A binder for the Clostridium DUF4318 domain-containing protein faces a chemically mixed site. Strands present backbone hydrogen-bonding groups and aromatic rings among charged side chains, with a helix and flexible-looking loops alongside. The problem is to cover the nonpolar surface without leaving polar groups buried and unpaired. Every structure and binding verdict here comes from computation rather than experiment.

Target sequence: MARKCFFIDLDDMPKTDEDICLEVERYCGKNNLPFNFVKKTSPVIAKIKDNNYEITKKYENGRFLNRWILSCKAVN

Starting nanobody (VHH): QVQLVESGGGSVQPGESLRLSCQASGRISSLDDMAWYRQAPGKQRELVARIDSGGRTDYGDSAWGRFTISRDNTRNTVYLQMTSLNVEDTAVYYCNGIRIDRSTFGVFDEYWGRGTQVTVSS

The predicted pose of the binder on its target:
Amino acid sequence: MARKCFFIDLDDMPKTDEDICLEVERYCGKNNLPFNFVKKTSPVIAKIKDNNYEITKKYENGRFLNRWILSCKAVN
Amino acid sequence: QVQLVESGGGSVQPGESLRLSCQASGRISSLDDMAWYRQAPGKQRELVARIDSGGRTDYGDSAWGRFTISRDNTRNTVYLQMTSLNVEDTAVYYCNGIRIDRSTFGVFDEYWGRGTQVTVSS
């Protein structure tokens, strides 16, 4: 089944739920995306434009992709 | 609707080889990226290998040098050739695909298969 997703690239590992929320705010501000937090503790949920997204930190470990990201996956 | 179906899993002995296949079917003729992930009991799901529509590849640390991902766009099929298997490779292997939605701010549709079990034991 398909699931709407996007990633937010991070410079460093987010240590707290507040760090995650701050990174979401920065991303949405930079991209002019309207947003509102539905839940600010794990799992963080934000409404971004038309969808609610469950936001979790992930480490992508590949030869060309060694980085922390926020994985933002739509929830209904 | 796209469906991803894995095959080729099974039980093998250490040092042996195994080839996994994943076929995408349904309305979409191709996906932008396809990948293999795996999850062993008690561990987080991890990237094994990824390949884009142009054939560019990337590998997870555990797969580097032993596994090869390849893609047949005419069959909408991705393969994972695994060699020099060891016990730590025991996991459920998942096929993953994405289709980028160019009409949004970088949102993509993500598809997962149900997984295929690979067991390496002597």

Numbering is sequential along each chain, not by an antibody scheme, and all substitutions are in the binder. The starting design, the first running best, pairs its CDR3 backbone with target R3 and C5, while CDR2 meets the target loop around R63.

## Candidate 1

G106N, F108Y and D109W, all in CDR3, are together predicted to improve binding greatly. Where G106 only grazes the target, N106 hydrogen-bonds to target Y27 and the backbone of target F7, extending the strand pairing. Y108 keeps the backbone bond to target C5. W109 trades a salt bridge with target K4 for packing on A2 and K4. The pose shifts: binder D33 and I100 reach target R63, while binder D58 loses bonds to that loop. Credit cannot be divided, and all three substitutions enter the running best.

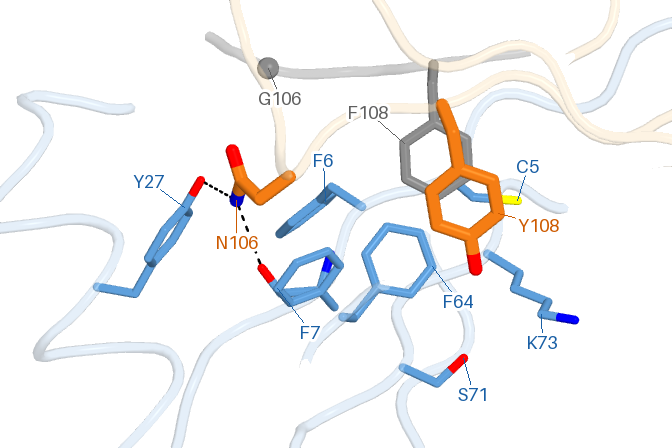
F108Y and G106N near target C5, F6, F7 and Y27, with old side chains gray, new ones orange and target residues blue. Here and below, any dashes link polar atoms that lie close in one sampled model; the text goes by what most predictions agree on, which may be fewer bonds.

## Candidate 2

R56W in CDR2 with F105Y in CDR3 is predicted to be strongly deleterious. R56 has no persistent contact, whereas F105 rests against target F7. An added hydroxyl might suit that nonpolar contact poorly, but no reliable pose emerges to check this. Neither substitution is kept.

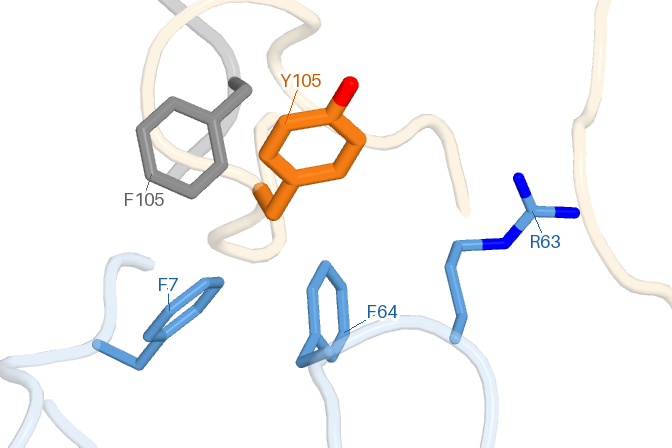
F105Y overlaid on the earlier pose, beside target F7, R63 and F64.

## Candidate 3

The pair D52Y (CDR2) and V107W (CDR3) is predicted to be beneficial. V107 only skims the target strand, whereas W107 lies against target K4, F6 and Y53 and hydrogen-bonds to Y27. An indole suits such surroundings, offering both a broad face and an NH donor. Y52 packs against target R63, which D52 hardly reaches, although binder Y108 loses target F64. Both substitutions carry forward.

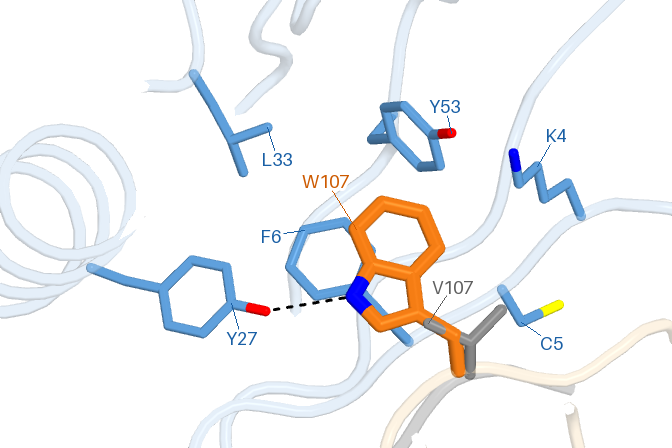
V107W among target K4, F6, Y27 and Y53.

## Candidate 4

R50K and R56W in CDR2, combined with W107V, are predicted to impair binding. Neither K50 nor W56 finds a lasting partner. Valine gives up the tryptophan's packing and its bond to target Y27, the likeliest source of the decline. The running best stands.

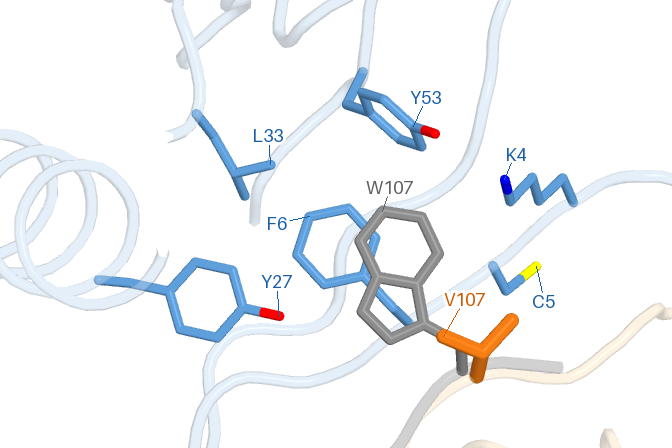
W107V with target K4, F6, Y27 and Y53.

## Candidate 5

D33Y in CDR1 with W109E is predicted to be deleterious. Binder Y33 cannot make the aspartate's salt bridge to target R63, and binder Y52 and I100 also leave that arginine. W109 covers target A2, R3 and K4, but E109 retains only A2 and forms no salt bridge despite the basic neighbors. Either loss could matter, and the candidate is dropped.

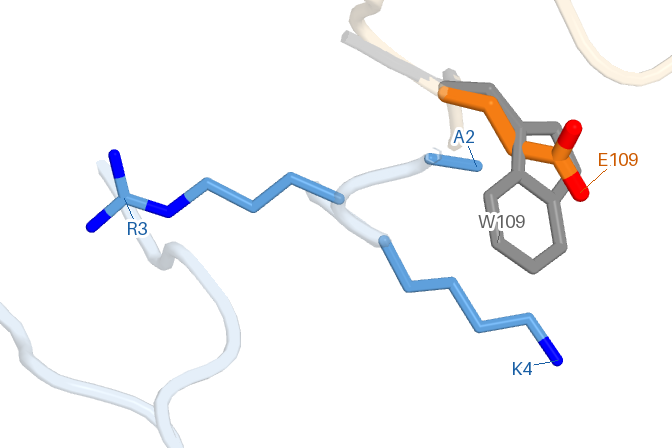
W109E beside target A2, R3 and K4.

## Candidate 6

N106S, Y108E and W109G are predicted to impair binding severely. The model cannot place this candidate with confidence. The substitutions remove the amide at target F7 and Y27 and two rings lying along the target strand, while glycine probably loosens CDR3. None is retained.

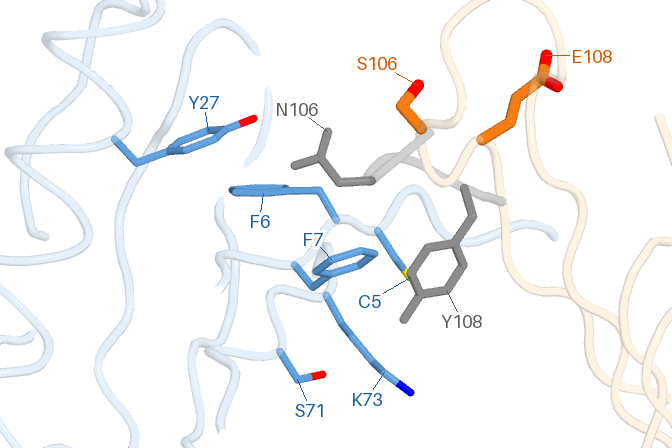
N106S and Y108E overlaid on the earlier pose, near target C5, F6, F7 and Y27.

## Candidate 7

For Y52F with Y108F, the predicted effect is deleterious. Each removes only a hydroxyl. F52 still packs on target R63 and adds G62, while F108 reproduces the tyrosine's contacts with target C5 and F6. The contacts do not explain the decline, and both tyrosines stay.

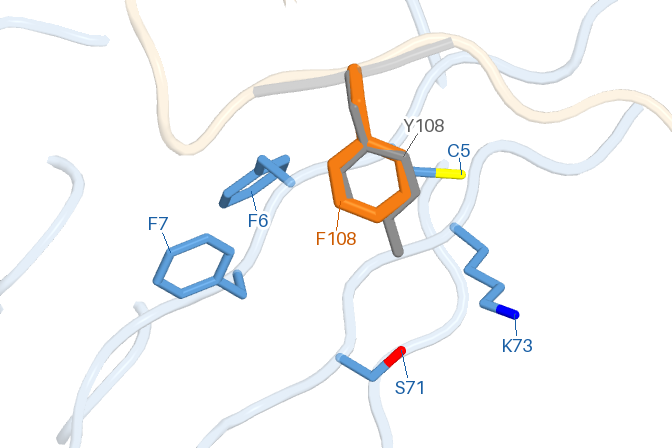
Y108F near target C5, F6 and F7.

## Candidate 8

D33A, I100L and N106W together are predicted to be highly deleterious. No dependable pose is found. Alanine removes the charge paired with target R63, leucine reshapes a CDR3 contact with the same arginine, and tryptophan may be too bulky for the asparagine's place beside target F7. The running best is unchanged.

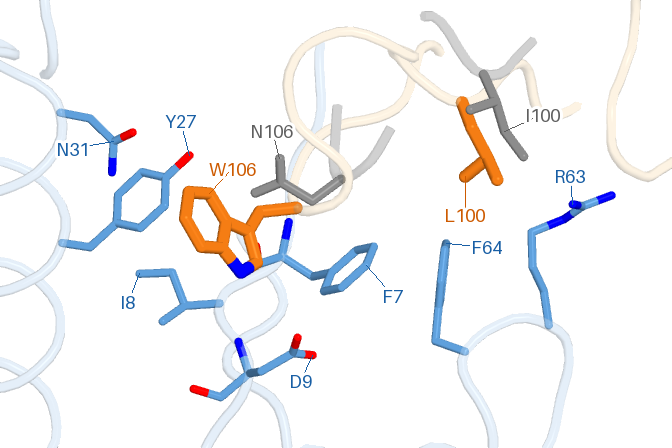
N106W and I100L overlaid on the earlier pose, with target F7, Y27 and R63.

## Candidate 9

N106G, W107I and W109F are predicted to impair binding sharply. All three shrink CDR3 side chains that contact the target, and the binder's placement becomes uncertain. The starting design docks with glycine at 106, so the combined losses are a more plausible cause than glycine alone. The set is discarded.

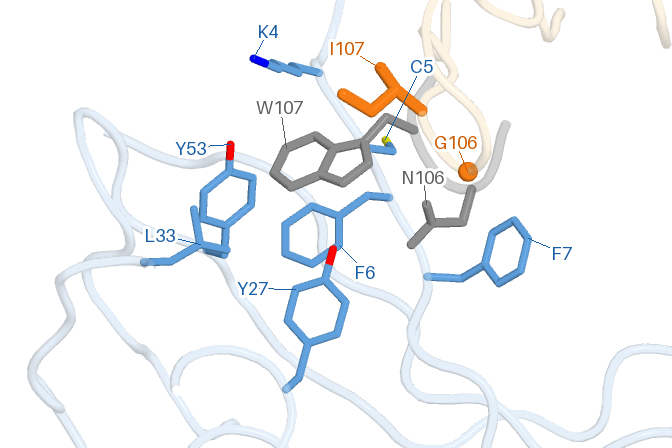
W107I and N106G near target F6, F7, Y27 and Y53.

## Candidate 10

A large deleterious effect is predicted for D58L in CDR2 with N106L and W107V. Binder D58 only brushes target G62. Leucine approximates asparagine's size but has no side-chain hydrogen bonds to offer. W107V leaves a pose in candidate 4, whereas none is trustworthy here, suggesting an additional cost from one or both leucines. Nothing carries forward.

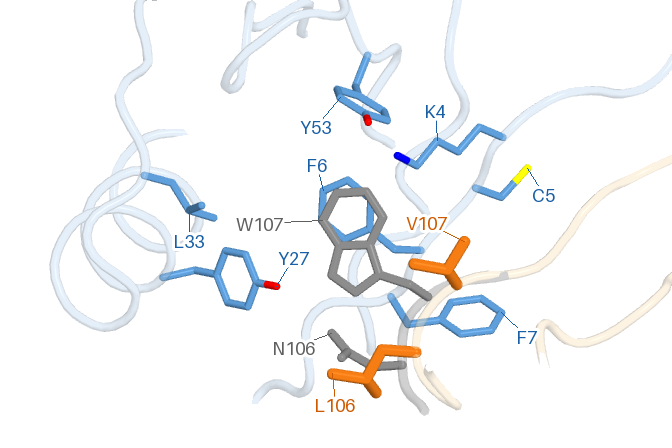
W107V and N106L near target F6, F7, Y27 and Y53.

## Candidate 11

N106M, W107I and E110Q, all in CDR3, are predicted to impair binding heavily. The complex has no well-defined arrangement. Methionine and isoleucine cannot supply the hydrogen bonds to target Y27, and glutamine lacks the charge that pairs binder E110 with target K73. The running best remains.

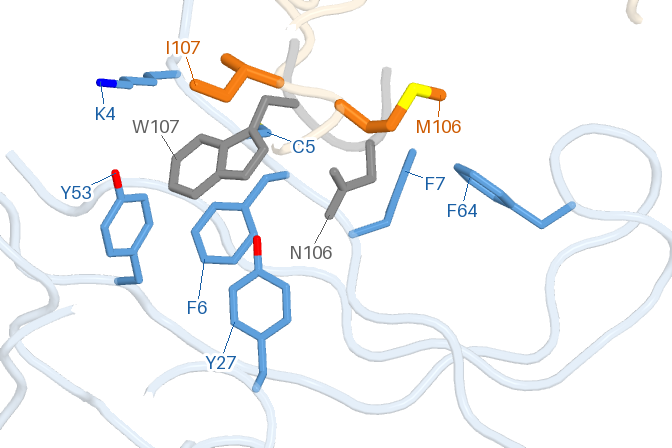
W107I and N106M with target F6, F7, Y27 and Y53.

## Candidate 12

The CDR3 combination N106I, Y108T and Y111L is predicted to be markedly deleterious, and yields no credible pose. Although β-branched residues generally favor strands, that evidently does not offset losing the amide at 106, the ring against target C5 and F6, and the ring against target A2. These substitutions are set aside.

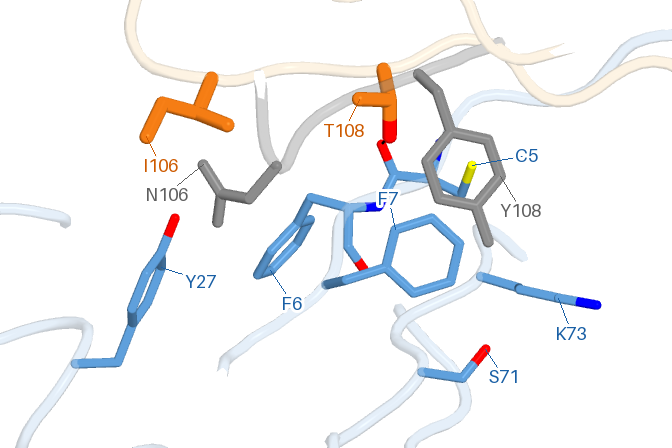
Y108T and N106I near target C5, F6, F7 and Y27.

## Candidate 13

R56N with N106E is predicted to impair binding greatly. Docking is again unresolved. Because binder R56 makes only glancing contact with target G62 and R63, suspicion falls mainly on position 106. Glutamate is longer than asparagine, charged, and lacks a side-chain donor for a backbone carbonyl. Neither substitution is adopted.

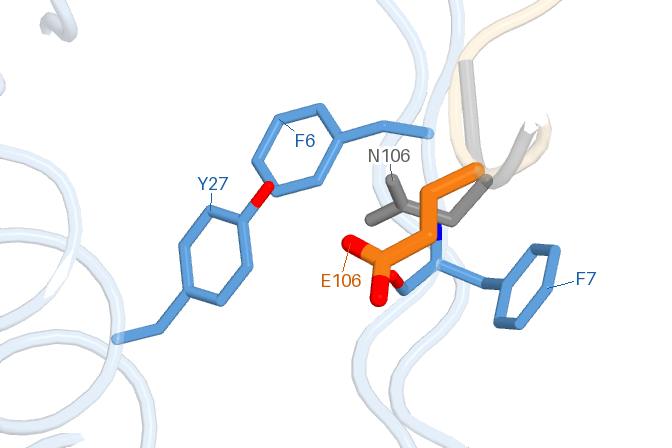
N106E overlaid on the earlier pose, beside target F6, F7 and Y27.

## Candidate 14

Y52E and W107Y are jointly predicted to be strongly deleterious. E52 packs on target R63 and bonds to its backbone, but forms no salt bridge. Y107 keeps target K4 and F6 while losing Y53 and the bond to Y27, suggesting that aromatic character alone cannot replace the indole's reach. A new hydrogen bond between binder D32 and target R63 does not compensate, and the running best holds.

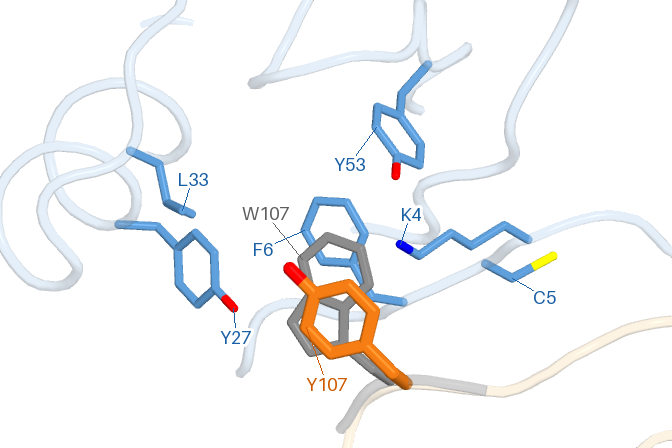
W107Y among target K4, F6, Y27 and Y53.

## Candidate 15

R50K, Y52D and R56W, all in CDR2, are predicted to improve binding. Unlike R50, K50 engages the target, through a salt bridge to E60 and a bond to the N61 backbone. D52 replaces ring packing with a salt bridge to target R63, and W56 turns a glancing contact into packing on G62 and R63. Binder D33 and I100 release that arginine. K50 and W56 find no partners in candidate 4, which has Y52 and V107, so their contacts appear to depend on context. This becomes the running best.

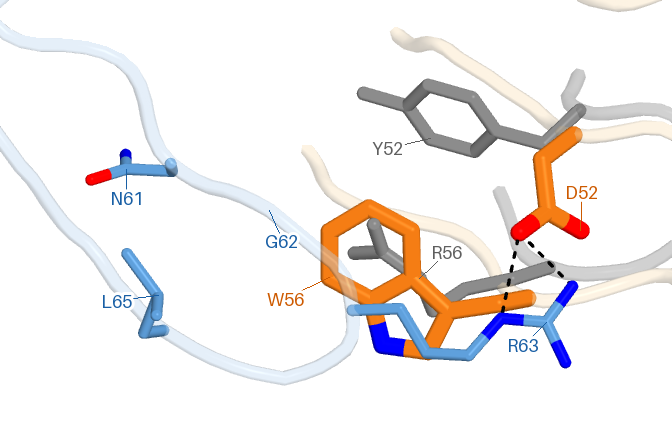
R56W and Y52D at target N61, G62 and R63.

## Candidate 16

K50N, N106D and W107I are predicted to impair binding drastically, leaving no convincing pose. Asparagine at 50 forfeits the charge pairing with target E60. Aspartate at 106 keeps the shape but loses the amide donor, and isoleucine lacks the indole's breadth. The candidate is not kept.

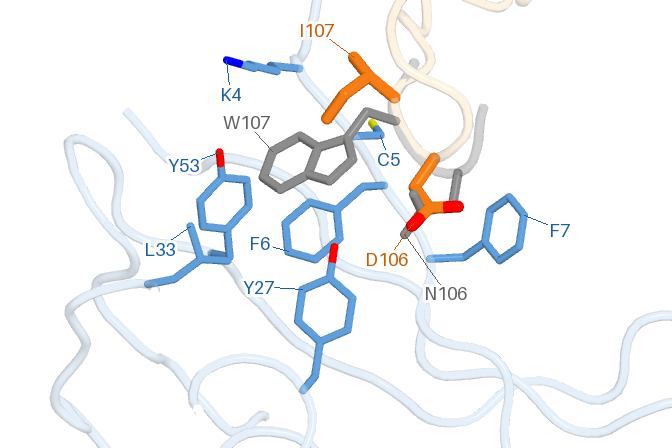
W107I and N106D near target F6, F7, Y27 and Y53.

## What the predictions favor

The best design overall is candidate 15, predicted to bind far better than the start, with a confidently modeled interface. It carries R50K, R56W, G106N, V107W, F108Y and D109W, with position 52 back at aspartate.

Final sequence: QVQLVESGGGSVQPGESLRLSCQASGRISSLDDMAWYRQAPGKQRELVAKIDSGGWTDYGDSAWGRFTISRDNTRNTVYLQMTSLNVEDTAVYYCNGIRIDRSTFNWYWEYWGRGTQVTVSS

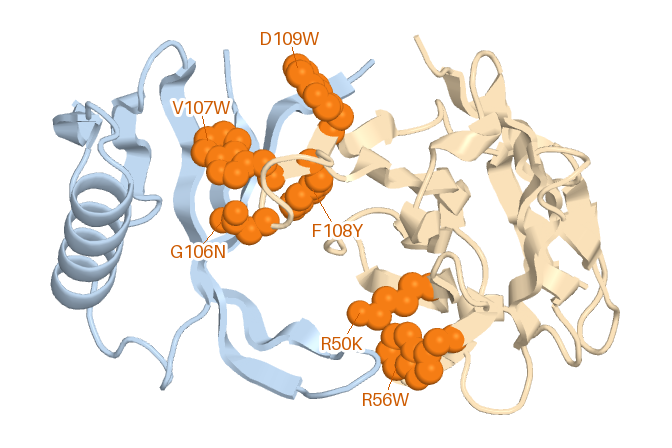
The final complex, with target pale blue, binder pale orange and side chains differing from the start as orange spheres.

The predictions favor a CDR3 that pairs with the target backbone at R3, C5 and F7 through binder positions 110, 108 and 106. Position 106 prefers a small neutral amide beside target F7 and Y27. Every replacement of that asparagine accompanies a large predicted loss, although none is tested alone. Tryptophan suits 107, spanning target K4, F6, Y27 and Y53, and also 109, covering target A2 through K4. Tyrosines at 108 and 111 add packing, and glutamate at 110 meets target K73.

In CDR2, the favored combination is lysine at 50 for target E60, aspartate at 52 for R63, and tryptophan at 56 over G62 and R63, with binder D58 hydrogen-bonding to target N61. The predictions argue against shrinking the CDR3 aromatics, replacing the amide at 106 with a hydrophobic or acidic group, and assuming that a carboxylate will pair with any basic residue nearby.